Side-chain variants of a minibinder against a PspA-associated domain

The starting design was a 75-residue helical minibinder, modelled with its third and fourth helices lying against a PspA-associated domain-containing protein from Actinomycetes. All structures and outcomes described here were computed, and none was measured.

Target sequence: MIIRIMGEGQWDVPDSALSELNTIDGHVEHAVAGGVQAELTEALTRLAATVREHGRQVPDDEIIDSDLIVPDVNATVEEVSVLLADSNSGEGLIPG

Starting design: SPSKKEIKQILEKLINSGYEGLKIALEMMIAMAKAKGSQYVDDIIHIKKVHEKKGKATEKMVKTAKFLMRRVLND

The two are predicted to dock like this:
């Protein structure tokens, strides 16, 4: 799965990491639902760190469309809420 | 000189205007991001390259371009 972190780049993340990523994505959804910015910032920080830890960075000169885009850690509850609301699945940032 | 609000309105219209509109919007955003030293320059360049490769404006590209536009304008 190719995941792009805004402001950083993109990583090829093995399927073995998807369970952990889905757990953290649940924390993102919870923070947005509760309107708690500090919780959202913490969850986005952990999400990006997990992507970097388990992923292999894909150079930008490989023109590969990402499967997912993760907002940067400075994204507000409102910005992430709008991003989630436009999903046809309605299932956070990480499908599955 | 145009205001931030006017630039935002122009970019939003272009982003929503199909392949050619998105192409123009991305070119404008790259120039703006470079002028400001924005951390998002490479994200915008990447979308531009994918857009050229796919030959169409996808919903993901449109959504992402709008998000990045707000980041660049608010820097």
């Amino acid at each position: 799965m190719i995941i792009r972190i805004m402001g950083e780049g993109q990583w090829d993340v093995p399927d073995s990491a998807l369970s952990e990523l889905n757990t953290i994505d649940g924390h993102v959804e919870h923070a947005v639902a509760g309107g708690v910015q500090a919780e959202l910032t913490e969850a986005l920080t952990r999400l990006a760190a997990t992507v970097r830890e388990h992923g292999r960075q894909v150079p930008d000169d490989e023109i590969i469309d990402s499967d997912l885009i993760v907002p940067d850690v400075n994204a507000t509850v409102e910005e992430v809420s709008v991003l989630l609301a436009d999903s046809n699945s309605g299932e956070g940032l990480i499908p599955g | 000189s145009p205001s931030k609000k006017e630039i935002k309105q122009i970019l939003e219209k272009l982003i929503n205007s199909g392949y050619e509109g998105l192409k123009i919007a991305l070119e404008m955003m790259i120039a703006m991001a470079k002028a400001k030293g924005s951390q998002y320059v490479d994200d915008i360049i990447h979308i531009k390259k994918v857009h050229e490769k796919k030959g169409k404006a996808t919903e993901k590209m449109v959504k992402t371009a709008k998000f990045l536009m707000r980041r660049v304008l608010n820097d």

On helix 3, binder Asp43 paired with target Arg4, flanked by binder Tyr40 and His46, while binder Val50 and nearby lysines met the target loop around Ile63 and Asp65. On helix 4, binder Lys60 reached the same loop, Phe67 lay against target Met6 and Pro71, and binder Arg71 formed salt bridges with target Asp72 and Glu79.

Candidate 1. V50E and K53L were made together in helix 3. Binder Val50 had rested against target Asp65, and Lys53 had hydrogen-bonded to the backbone of target Ile63. The pair was predicted to leave the stability of the complex about unchanged and was not kept. Glu50 placed a negative charge near Asp65, and Leu53 made no lasting contact. Binder His46 exchanged its hydrogen bond to target Gln10 for contacts with Asp65 and Ser66, which may have offset these changes.

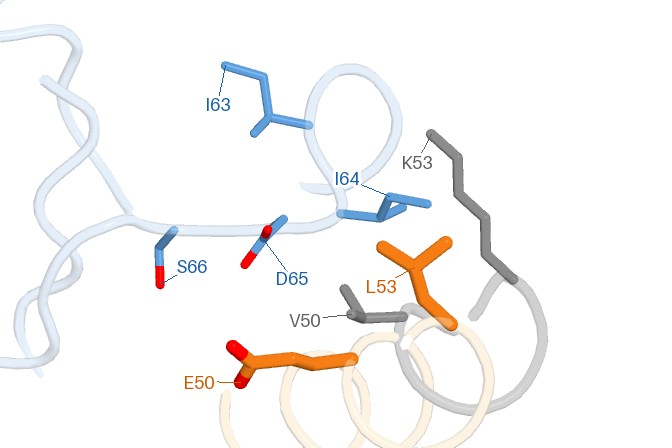
V50E and K53L near target Ile63, Asp65 and Ser66, with old side chains in gray, new ones in orange and target residues in blue. Here and below, any dashes link polar atoms that lie close in one sampled model; the description keeps to bonds found in a majority of the models.

Candidate 2. D43S replaced the helix 3 aspartate that formed a salt bridge with target Arg4, touched Met6 and hydrogen-bonded to the backbone of Gly7. It was predicted to destabilize the complex severely and was rejected. The binder could no longer be placed reliably, so no new contacts could be assigned. Serine is shorter and uncharged, and probably could not replace a carboxylate that engaged both an arginine and the target backbone.

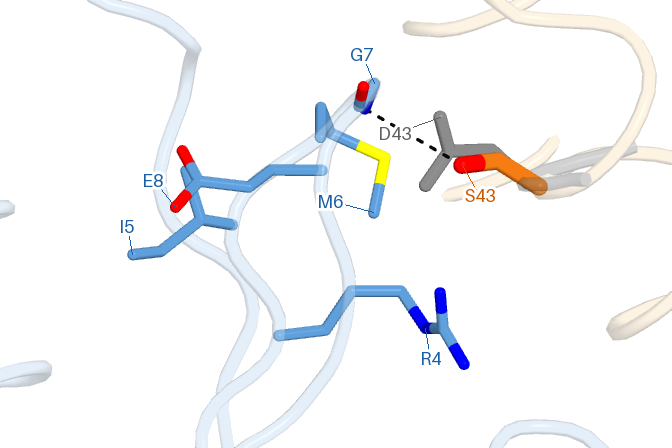
D43S beside target Arg4, Met6 and Gly7.

Candidate 3. Y40R exchanged the helix 3 tyrosine that lay on target Met6, Gly7 and Asp72 and hydrogen-bonded to the last of these. Predicted stability hardly moved, and the tyrosine stayed. Arg40 formed a salt bridge with Asp72 but did not cover Met6 or Gly7. The new charge pairing may have roughly repaid the lost ring packing.

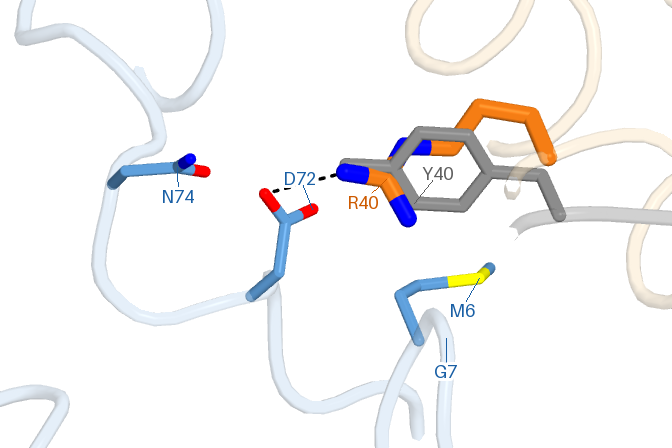
Y40R with target Met6, Gly7 and Asp72.

Candidate 4. D42N neutralized a helix 3 aspartate that sat near the similarly charged target Asp60. The mutation was predicted neither to stabilize nor to destabilize the complex appreciably, and it was set aside. Asn42 only grazed target Arg4 and Asp60, while binder Arg70 gained a salt bridge with target Glu79. The original repulsion was probably weak, as is common between charges exposed to water.

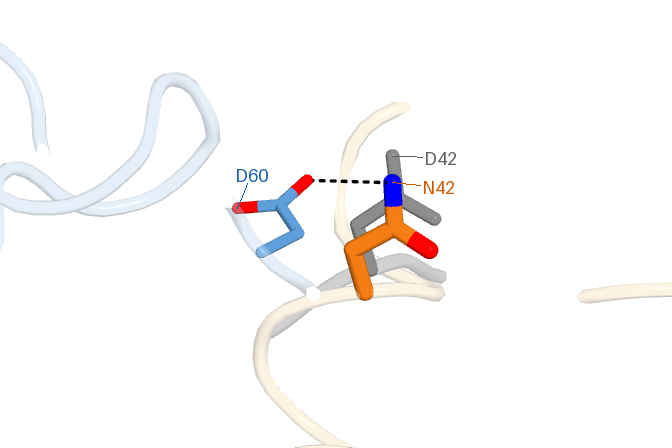
D42N opposite target Asp60.

Candidate 5. H46Y in helix 3 was combined with K60F in helix 4. His46 had lain against target Arg4 and Gln10, hydrogen-bonding to Gln10 and the Ile64 backbone. Lys60 had paired with target Asp65, hydrogen-bonded to Ser66 and touched Ile69. Together the mutations were predicted to destabilize the complex, and both were dropped. Tyr46 preserved the histidine's contacts and added a hydrogen bond to Ser66, whereas Phe60 simply leaned on target Ser66, Leu68 and Ile69. Loss of the lysine's polar bonds was a plausible cause, although the two effects were not separated.

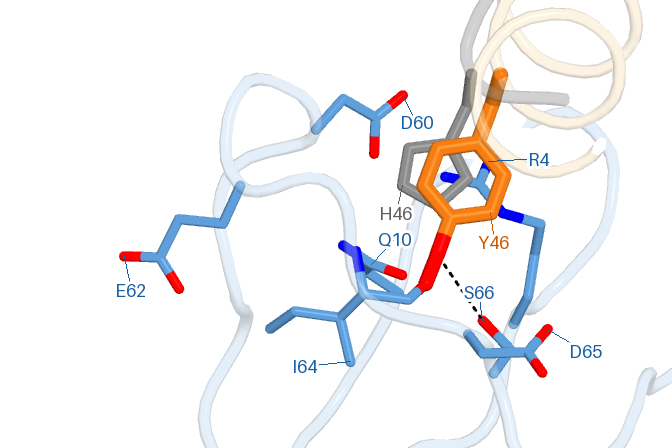
H46Y among target Arg4, Gln10, Ile64 and Ser66.

Candidate 6. H46T shortened the histidine that met target Arg4, Gln10 and Ile64, and K63G removed a helix 4 side chain that touched target Asp86. This combination was predicted to destabilize the complex and was discarded. Thr46 held only Arg4, through packing and a hydrogen bond, and Gly63 scarcely reached the target. Binder Lys54 and Lys60 also lost their salt bridges with target Asp65. The reduced contact may have been responsible, as may the tendency of glycine to weaken a helix.

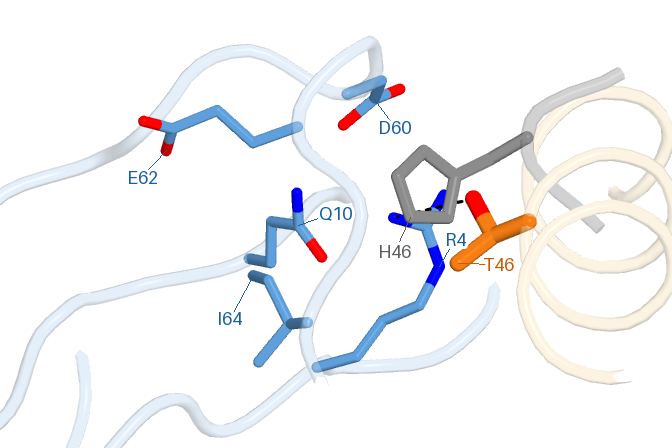
H46T near target Arg4, Gln10 and Ile64.

Candidate 7. D42N and H46Y were paired, altering the aspartate near target Asp60 and the histidine against target Arg4 and Gln10. The complex was predicted to be about as stable as before, so the starting design remained the best design so far. Asn42 hydrogen-bonded to Asp60. Tyr46 lay against target Arg4, Ile64, Asp65, Ser66 and Ile69 and bonded to the Ser66 backbone. Binder Lys53 switched from target Ile63 to Asp65, while binder Val50 and Lys54 lost their packing there. Tyrosine thus seemed tolerable at position 46, making K60F the likelier liability in candidate 5.

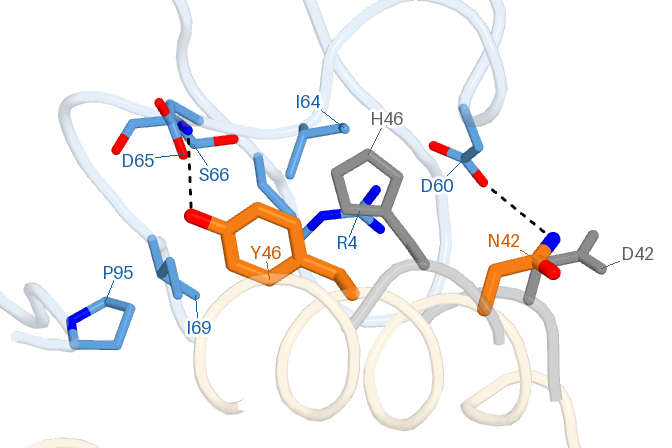
H46Y and D42N with target Arg4, Asp60, Ile64, Asp65, Ser66 and Ile69.

Candidate 8. R70L replaced a helix 4 arginine that had no persistent partner on the target. It was predicted to stabilize the complex, and this candidate became the best design so far. Leu70 settled against target Glu79. Nearby, binder Lys66 gained contact with target Val82, and binder Arg71 packed against target Ala75 and Glu79. Leucine favors helices and can cover the aliphatic part of a glutamate, so it probably let helix 4 fit more closely against the target helix.

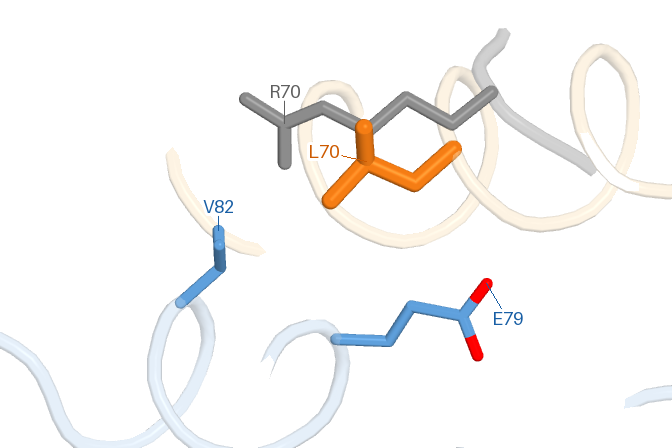
R70L beside target Glu79 and Val82.

Candidate 9. With Leu70 in place, K60S and K66V were introduced in helix 4. Lys60 had engaged target Asp65, Ser66 and Ile69, and Lys66 had touched target Val82. The prediction was that the pair would destabilize the complex, and both lysines were retained. Val66 still met Val82, but Ser60 kept no regular contact with the target. As in candidate 5, the result suggested a need for lysine's reach and charge at position 60, though valine's poor fit to helices could have contributed.

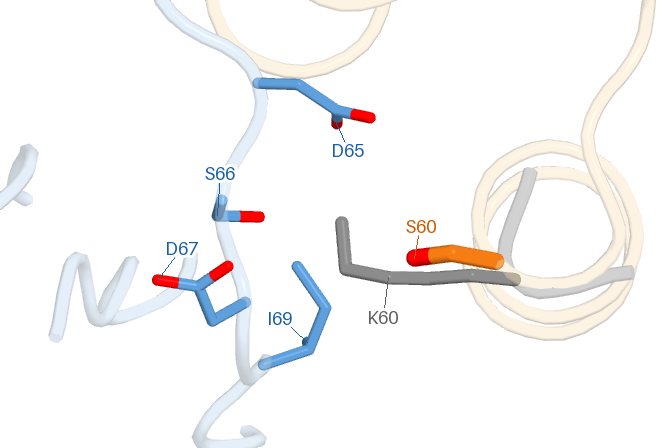
K60S facing target Asp65, Ser66 and Ile69.

Candidate 10. F67N replaced the helix 4 ring that, in the best design so far, lay among target Met6, Pro71, Ala75, Glu79 and Leu83. It was predicted to destabilize the complex greatly and was not adopted. Asn67 reached only Met6 and Leu83. Binder Lys60 also lost contact with target Ile69, and binder Lys63 lost a hydrogen bond to the backbone of target Ala85. A small polar amide presumably left this largely nonpolar site underfilled.

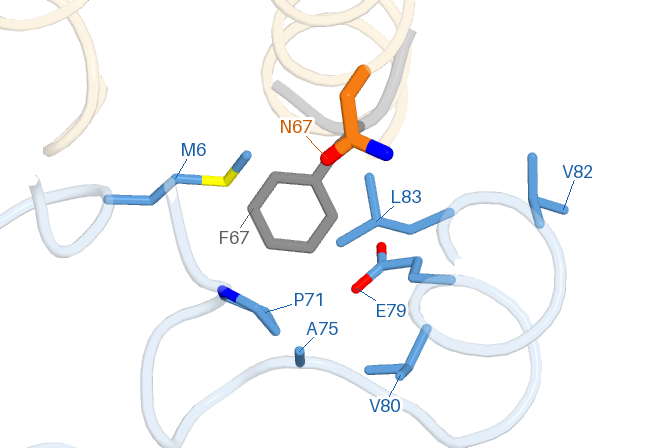
F67N among target Met6, Pro71, Ala75, Glu79 and Leu83.

Candidate 11. F67M put methionine in place of the same ring between target Met6, Pro71 and their neighbors. This mutation was predicted to destabilize the complex, though less than asparagine, and Phe67 stayed. Met67 kept Met6, Pro71, Glu79 and Leu83, but both it and binder Arg71 lost touch with target Ala75. Hydrophobicity alone appeared insufficient, and a broad, rigid ring probably filled the site better than a flexible chain.

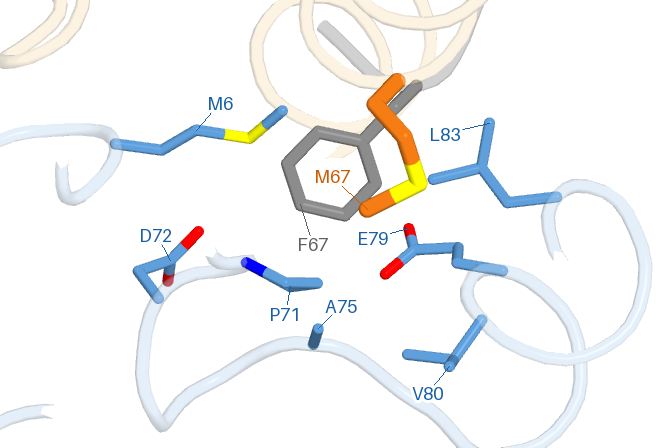
F67M with target Met6, Pro71, Ala75, Glu79 and Leu83.

Candidate 12. D42N was combined with I47L in helix 3. Asp42 had been close to target Asp60, whereas Ile47 had made no sustained target contact. The pair was predicted to stabilize the complex, and both mutations were carried forward with R70L. Asn42 brushed target Arg4 and Asp60, and Leu47 remained without a target partner. Binder His46 left target Gln10, hydrogen-bonded to Arg4 and touched Asp60. Since D42N alone had been neutral in the starting design, Leu47 may have helped by adjusting packing within the binder. It was not tested alone, however, and the direct contacts of the mutated residues did not explain the gain.

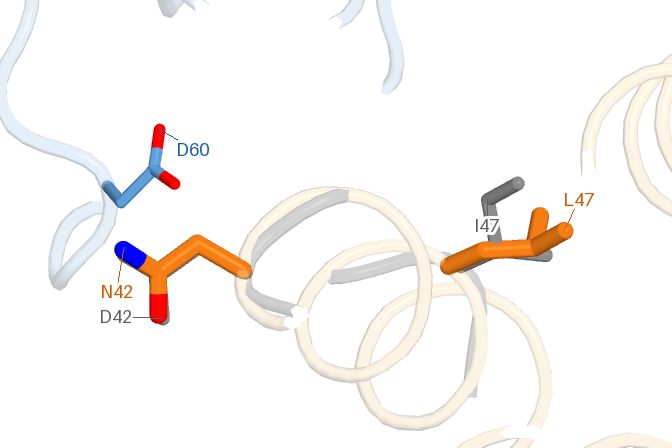
D42N and I47L shown with target Asp60.

Candidate 13. Y40F removed the hydroxyl from the ring that covered target Met6 and Gly7 and hydrogen-bonded to Asp72. The change was predicted to stabilize the complex and joined the best design so far. Phe40 kept the packing against Met6, Gly7 and Asp72 without the hydrogen bond. That bond may not have repaid the cost of stripping water from the hydroxyl. Together with the neutral result for arginine, this suggested that polar pairing with Asp72 was acceptable here but that a nonpolar ring fitted better.

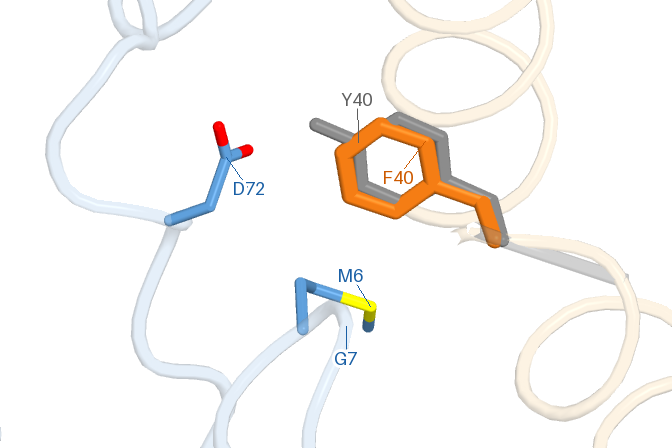
Y40F against target Met6, Gly7 and Asp72.

Candidate 14. K63I replaced the helix 4 lysine that now rested on target Leu83 and hydrogen-bonded to the Ala85 backbone. No clear change in stability was predicted, and the mutation was not kept. The isoleucine touched target Leu83 and Asp86, while packing was lost between binder Lys54 and target Asp65 and between binder Lys66 and target Val82. Gains and losses apparently balanced.

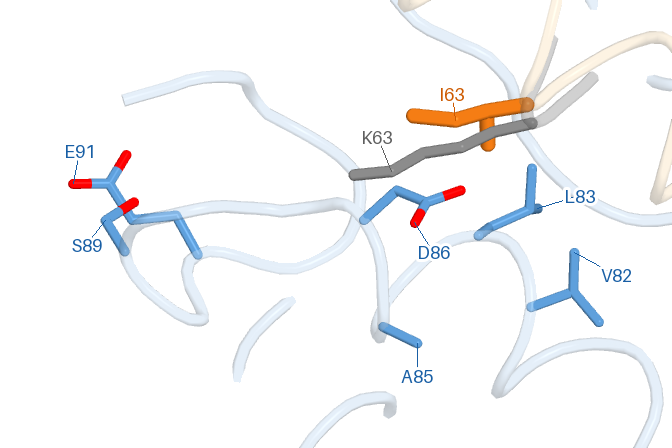
K63I near target Leu83, Ala85 and Asp86.

Candidate 15. K63H exchanged the same lysine, with its contacts to target Leu83 and Ala85, for histidine. Predicted stability stayed level, leaving the best design so far unaltered. His63 hydrogen-bonded to the backbone of target Val82 and lay against Ala85, so one backbone interaction may simply have substituted for another.

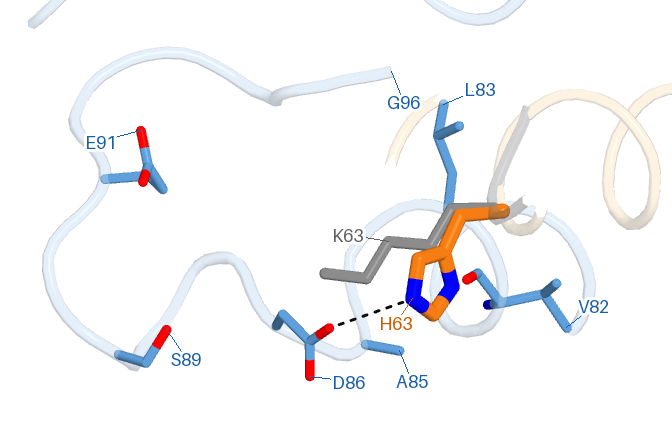
K63H near target Val82, Leu83 and Ala85.

Candidate 16. K63R placed a larger positive side chain where the lysine met target Leu83 and Ala85. It was predicted to have little effect on the complex, and Lys63 was retained. Arg63 hydrogen-bonded to the Leu83 backbone and touched both residues. Elsewhere, binder Asp43 and Lys60 gained packing with target Arg4 and Gly96, respectively, and binder Lys54 lost its packing with target Asp65. The similar results for such different side chains suggested a permissive position.

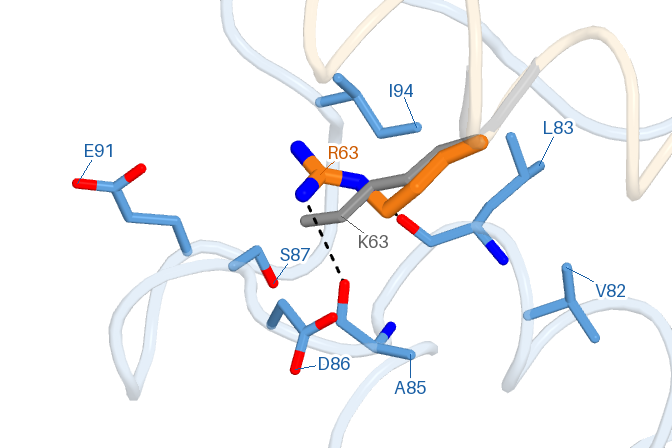
K63R beside target Leu83, Ala85 and Asp86.

Candidate 17. K8E reversed the charge of a helix 1 lysine that lay away from the target. The complex was predicted to be essentially as stable as before, and the mutation was left out. Glu8 likewise contacted no target residue and was probably too distant for its charge to matter.

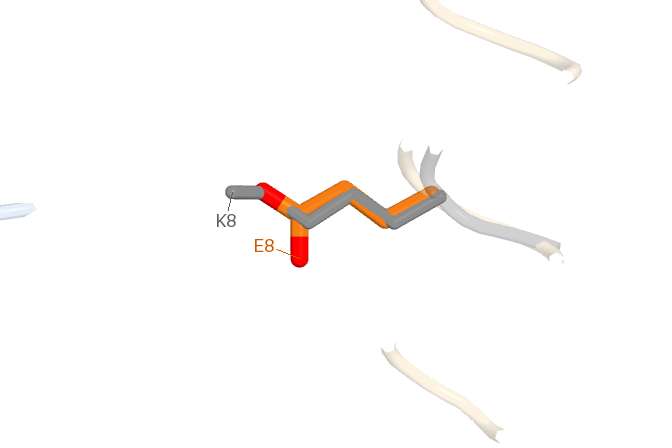
K8E, with no target residue near enough to be drawn.

The best design overall was candidate 13, which carried Y40F, D42N, I47L and R70L. Together these mutations were predicted to stabilize the complex greatly relative to the starting design, and the interface was modelled with confidence.

Final design: SPSKKEIKQILEKLINSGYEGLKIALEMMIAMAKAKGSQFVNDIIHLKKVHEKKGKATEKMVKTAKFLMLRVLND

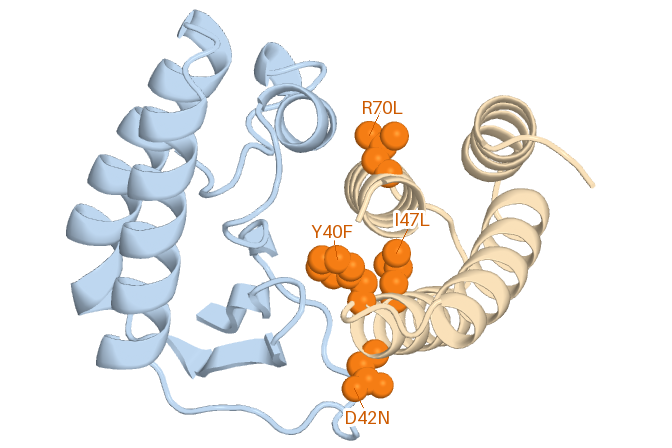
The whole final complex, with the target in pale blue, the binder in pale orange and the side chains that differ from the start as orange spheres.

Against this target, the predictions favored two anchors above all. One was binder Asp43, whose carboxylate engaged target Arg4 and the Gly7 backbone. The other was binder Phe67, whose ring filled the site formed by target Met6, Pro71, Ala75, Glu79 and Leu83. Around them, nonpolar side chains were preferred at binder position 40, where phenylalanine covered target Met6 and Gly7, and at binder position 70, where leucine finally lay against target Glu79 and Val82. Binder Asn42 and Leu47 were favored as a pair.

The predictions also supported keeping binder Lys60 against target Asp65 and Ser66, and histidine or tyrosine at binder position 46 beside target Arg4, although this evidence came from double mutations. Binder Arg71 paired with target Asp72 and Glu79 but was never varied. Binder position 63 accepted several sizeable side chains, and an added salt bridge did not by itself bring a predicted gain. The changes to avoid were trading the carboxylate at binder position 43 for a small neutral group, giving up the ring at 67 and, less certainly, removing the lysine at 60 or shrinking 46 and 63 together.